# Substitutions in a minibinder against a Pantoea LprI family protein

The target is a lysozyme inhibitor LprI family protein from Pantoea.

Target sequence: MYGSQKKLGEQYAGIVVDTQRNWLKFRDGQCHLEAFAAKEGSNPYDFTTNLCIYRMDTERTAVLKLLPY

Starting binder: DKSLEELLKEIIKIAKKMAKGPKIDKKLLDEVLEIANQIHKIVVAEGIKSENFDELFKNMSKLIKNHDSPEAMKILRKIIKLLEKALKEVKAQ

The predicted pose of the binder on its target:
């Protein structure tokens, strides 16, 4: 049913998915820390959070391009 | 250290340059966001209470989230108007 090449490809994809889930948790935690001094739901909190997400997503996109597939 | 007035003048110039183009230029957007962050830090640190600054940062957040969308240029033009109002407010102090 599965060849060794296909099974390795599915294993690789599973690692990518898990890594991305963990990275999203890390990103959200980091951006919460950067906005920590501001009141949640306020404009200062929202702007700081959105800017942090924009920066981290940009950096992450560049890192993901280093992956073999 | 650049003053709040100087930062507002600088960001208005760059935002208007970006608005003249056919779409949101990523390099100009990054410059605008960097200056906006510096302005934001001053506004927070000095405890400035202003509807113009509140609306400015609300719309800056919208621009960040929507910079690739067709609505981005409309949001940018609103930001430019808010920046000009904020500059007038600062000069009146």
């Amino acid at each position: 049913m599965y060849g060794s090449q296909k099974k390795l490809g599915e294993q690789y994809a599973g690692i990518v998915v898990d890594t991305q889930r963990n990275w999203l948790k890390f990103r959200d935690g980091q951006c919460h820390l950067e906005a920590f001094a501001a009141k949640e739901g306020s404009n200062p909190y929202d702007f700081t959070t959105n800017l942090c997400i924009y920066r981290m997503d940009t950096e992450r996109t560049a890192v993901l391009k280093l992956l073999p597939y | 250290d650049k003053s709040l007035e100087e930062l507002l003048k600088e960001i208005i110039k760059i935002a208007k340059k970006m608005a003249k183009g056919p779409k949101i230029d990523k390099k100009l957007l990054d410059e605008v966001l960097e200056i906006a962050n510096q302005i934001h830090k001053i506004v927070v640190a000095e405890g400035i209470k202003s509807e113009n600054f509140d609306e400015l940062f609300k719309n800056m957040s919208k621009l960040i989230k929507n910079h690739d969308s067709p609505e981005a240029m409309k949001i940018l033009r609103k930001i430019i108007k808010l920046l000009e109002k904020a500059l007038k407010e600062v000069k009146a102090q």

All structures and binding outcomes here are computational predictions, and none has been measured.

## Round 1

What does N37V + K65H do to the starting binder? It is predicted to weaken binding. Binder N37, on helix 2, originally rests against target L51, and K65, on helix 3, against target N50. Both replacements are shorter-reaching or differently shaped, but the variant cannot be placed reliably, so the cause is unclear.

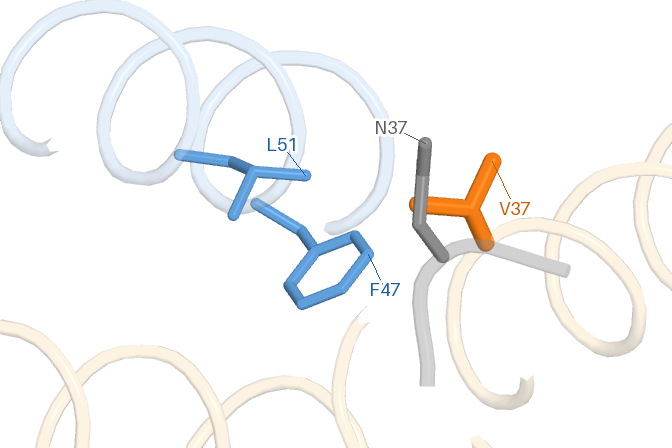
N37V near target F47 and L51, with the old side chain gray, the new one orange and target residues blue. Only one of the repeated predictions is pictured each time, with dashes for its possible hydrogen bonds; some don't hold up in repeat predictions, and the text doesn't count them.

## Round 2

How does L33K + D54E fare? It gives a large predicted loss, with no dependable binding arrangement. On helix 2, binder L33 lies against target L51 and Y54, a nonpolar setting that probably suits lysine's charge poorly. On helix 3, D54 hydrogen-bonds through backbone to target N43.

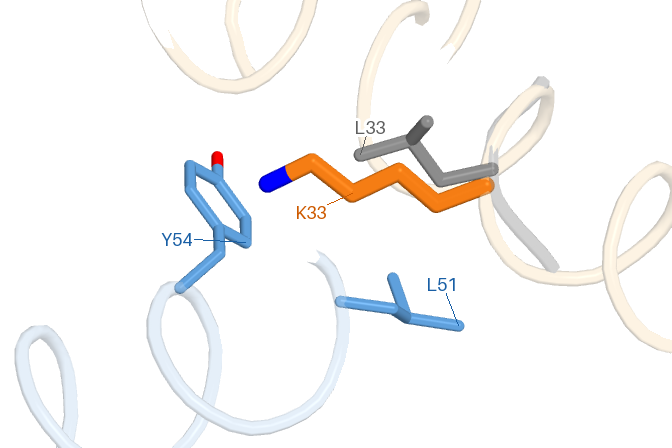
L33K, laid onto the earlier design's pose, near target L51 and Y54.

## Round 3

What follows from K58L + I64Y, both on helix 3? The variant is expected to be a much weaker binder, and its placement is uncertain. Binder K58 only grazes target N43, whereas I64 nestles among target F47, N50, L51 and Y54. Tyrosine may be too bulky there.

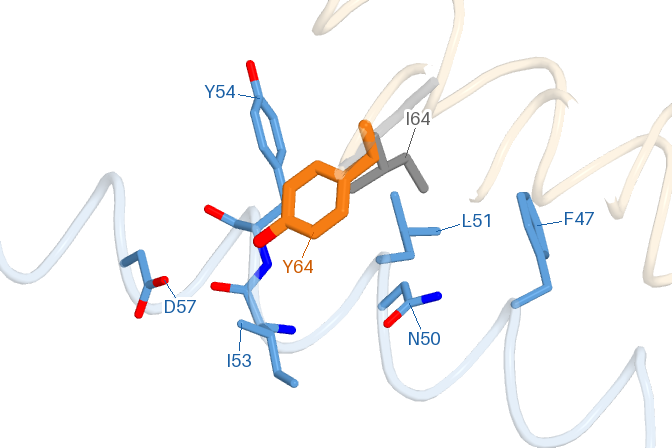
I64Y with target F47, N50, L51, I53, Y54 and D57.

## Round 4

How does D30I + N37Y + S61W compare? It is predicted to weaken binding greatly, leaving no credible complex. Binder D30 (helix 2) and S61 (helix 3) hydrogen-bond to target Y54 and N50, respectively. Isoleucine and tryptophan are unlikely to reproduce those bonds, and tyrosine may crowd target L51.

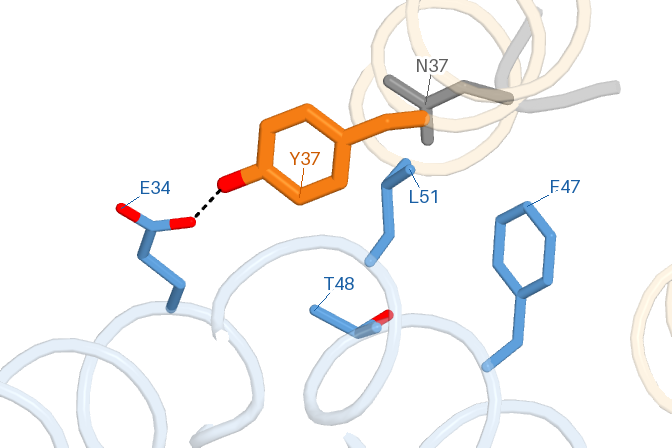
N37Y with target E34, F47, T48 and L51.

## Round 5

What is the effect of L29F + K65R? It brings a predicted gain and becomes the running best. Binder L29, on helix 2, hardly reaches target Y54, but phenylalanine settles against it. Arginine keeps lysine's contact with target N50. The added aromatic contact is the likelier explanation, though neither substitution is tested alone.

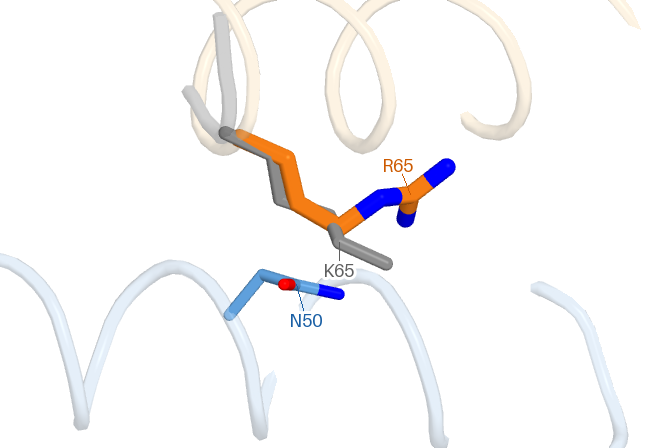
K65R beside target N50.

## Round 6

Where does D54H + M60L + S61W stand against the running best? It is a predicted loss. Binder H54 adds contacts with target N43, and L60, on helix 3, still meets target F47. W61 spreads over target D46, F47 and N50 but gives up serine's hydrogen bond to the F47 backbone, which may outweigh the extra contact.

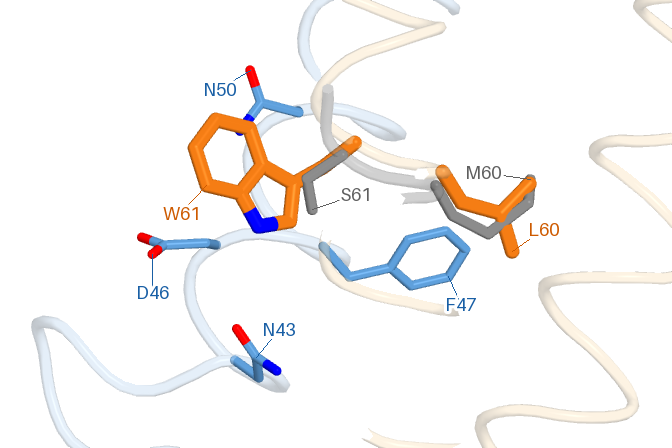
S61W + M60L with target N43, D46, F47 and N50.

## Round 7

What happens with F29R + N37D? This pair is predicted to weaken binding. Binder R29 trades the ring contact with target Y54 for a hydrogen bond, while D37 stays against target L51. Both put charge beside largely nonpolar side chains, where shedding water is probably costly.

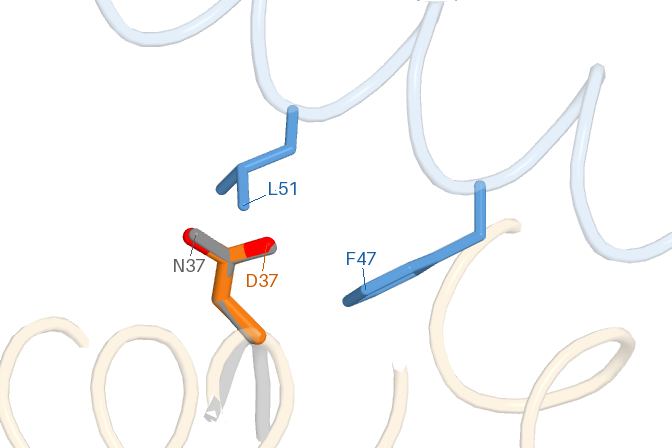
N37D near target F47 and L51.

## Round 8

What does D30E + D54E + I64Q yield? A large loss is predicted, and the binder finds no convincing position. The glutamates keep their predecessors' charge but lengthen the residues facing target Y54 and N43. Glutamine puts a polar amide where binder I64 meets target F47, L51 and Y54, plausibly the more disruptive change.

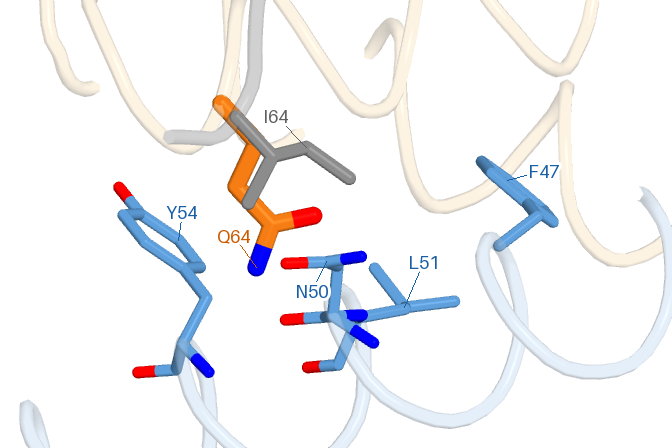
I64Q, laid onto the earlier design's pose, with target F47, N50, L51 and Y54.

## Round 9

How does A36P + D54E + F57W perform? It is expected to be a weaker binder. Binder P36 moves closer to target F47, E54 swaps a backbone hydrogen bond with target N43 for a side-chain one, and W57, on helix 3, extends from target F47 to N43 and P44. Binder D30 now leans on target Y54, but H40 loses target F47. Proline may also strain helix 2.

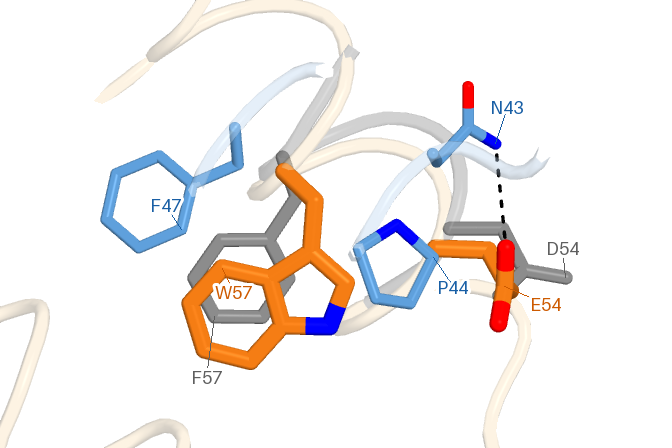
F57W + D54E with target N43, P44 and F47.

## Round 10

What comes of L33V + N37W? The pair is predicted to weaken binding sharply, and the complex cannot be modelled with confidence. Valine may fall short of target L51 and Y54, which binder L33 reaches, while tryptophan may overfill the space beside L51.

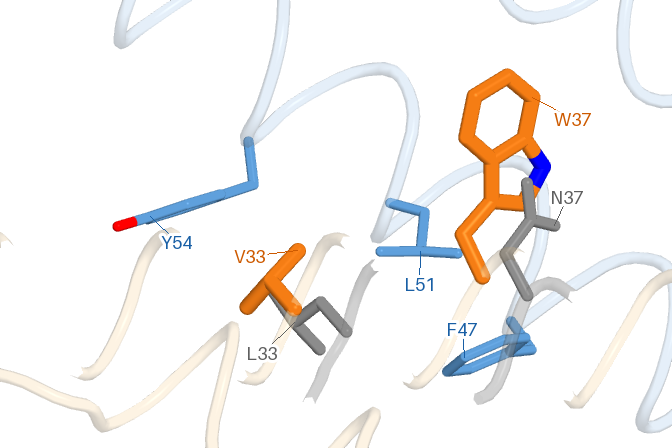
L33V + N37W with target F47, L51 and Y54.

## Round 11

What does N37L + H40A do on helix 2? It gives a large predicted gain and becomes the running best. Binder L37 reaches target T48 as well as L51, while A40 keeps target F47 but lets go of P44.

Elsewhere, binder E34 forms a salt bridge with target R55, and binder A36 and V44 gain contact with target F47 and A37, respectively. Binder D30 loses its hydrogen bond to target Y54, and R65 draws away from target N50. Removing the bulky histidine may let the helix seat better, though leucine could also contribute.

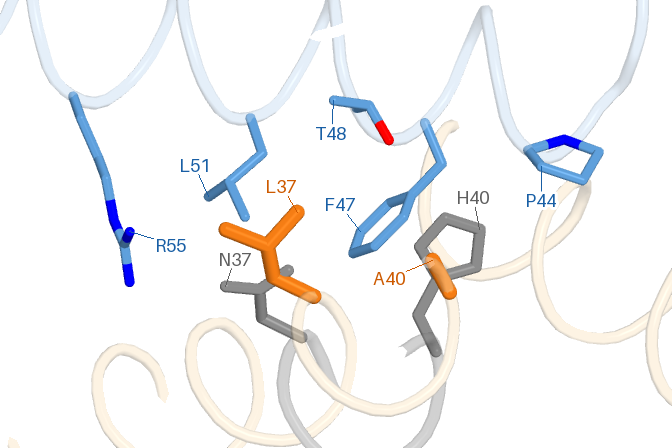
N37L + H40A with target P44, F47, T48, L51 and R55.

## Round 12

How does K58Q + M60I compare with the running best? It is a large predicted loss. Locally, little changes: binder position 58 still skims target N43, and position 60 still meets target F47. However, the salt bridge to target R55 and binder L37's contact with target T48 disappear. Branched isoleucine may shift the helices, but these contacts do not clearly explain so large a drop.

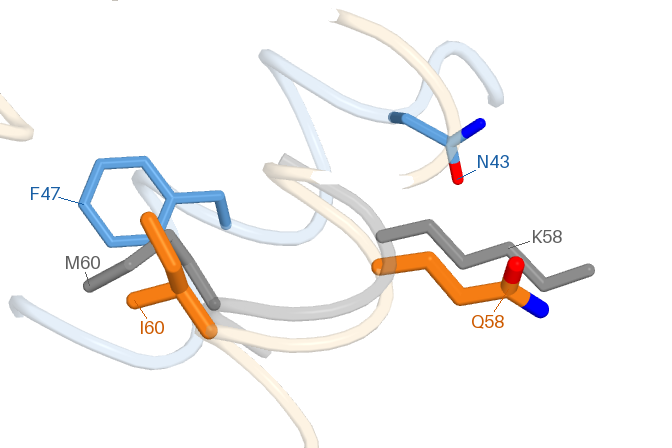
M60I + K58Q with target N43 and F47.

## Round 13

What results from V44I + F57R? The variant is expected to be a far weaker binder, with no trustworthy placement. Binder V44, on helix 2, touches target A37, A38 and P44, where isoleucine adds bulk. Binder F57 covers target N43, P44 and F47, a mostly nonpolar patch that probably accommodates arginine poorly.

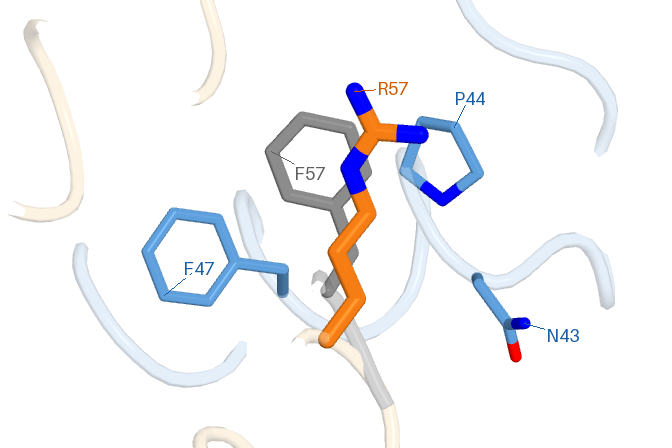
F57R with target N43, P44 and F47.

## Round 14

How does L37V + D54T + R65Q fare? It is predicted to weaken binding greatly, and its position on the target is unresolved. Binder R65 only brushes target N50, so the shorter valine facing target T48 and L51, or the threonine facing target N43, seems more likely to be responsible.

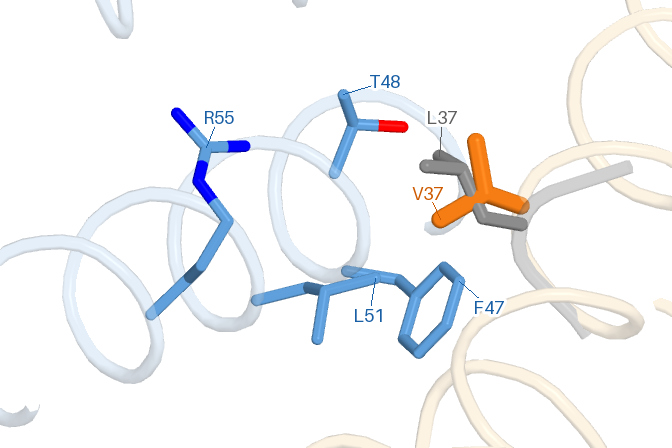
L37V with target F47, T48, L51 and R55.

## Round 15

What is the effect of L37N + A40V + R65L? It is predicted to strengthen binding and becomes the running best. Binder V40 spans target P44 and F47, plausibly filling space that alanine leaves empty. N37 keeps target L51 but loses T48, and L65 remains marginal at target N50.

Binder K58 gains contact with target N43, binder V44 loses target P44, and the salt bridge to target R55 goes. The gain suggests that neither this bridge nor leucine at 37 is essential.

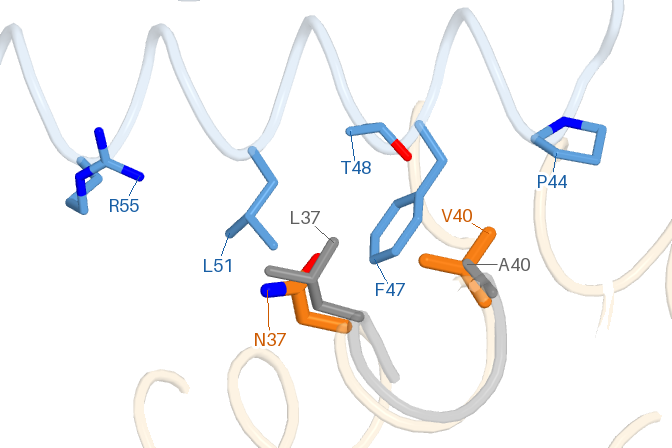
L37N + A40V with target P44, F47, T48, L51 and R55.

## Round 16

What does L65K + A72G change? Predicted binding is about the same, and the running best stays. Either residue at binder position 65 only grazes target N50, and position 72, on helix 4, makes no lasting target contact as alanine or glycine.

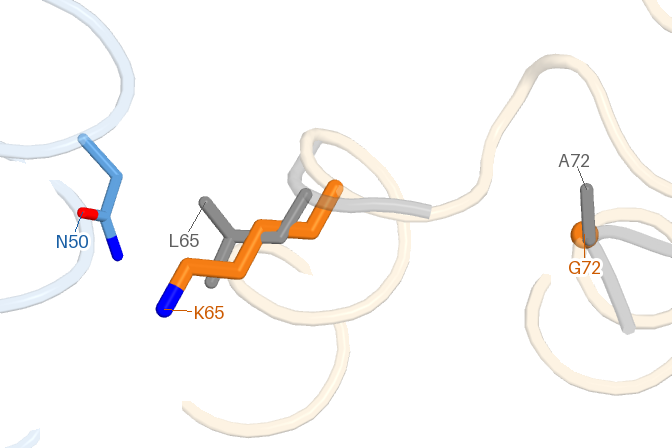
L65K + A72G, with target N50 drawn.

## What the target favors

The best design overall comes from round 15 and carries L29F + H40V + K65L. It is expected to be a much stronger binder than the start, and its interface is confidently modelled.

Final binder: DKSLEELLKEIIKIAKKMAKGPKIDKKLFDEVLEIANQIVKIVVAEGIKSENFDELFKNMSKLILNHDSPEAMKILRKIIKLLEKALKEVKAQ

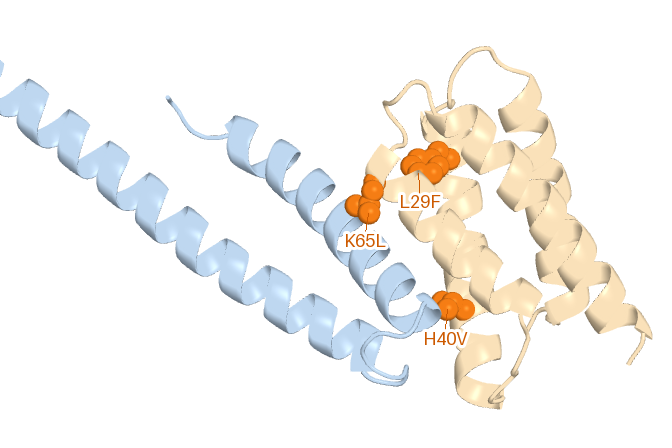
The final complex, with the target pale blue, the binder pale orange and side chains that differ from the start as orange spheres.

Because substitutions come in groups, individual preferences are inferences. The predictions favor well-fitted nonpolar side chains along the target's helical face: binder F29 against target Y54, L33 and I64 against L51 and Y54, and A36, V40, F57 and M60 around F47. Binder V44 covers the target's A37 and A38 loop, and H67 adds contact with target Y54.

They also favor a small nonpolar residue at binder position 40, asparagine or leucine at 37, and short polar residues at 54 and 61. Binder D54 hydrogen-bonds to target N43, and S61 to target N50 and the F47 backbone. Position 65 appears tolerant of lysine or leucine.

The predictions argue against charge at binder positions 29, 33, 37 and 57, large rings at 37, 61 and 64, and valine at 33 or 37. Even conservative replacements of D54 or M60 appear only in variants predicted to bind more weakly.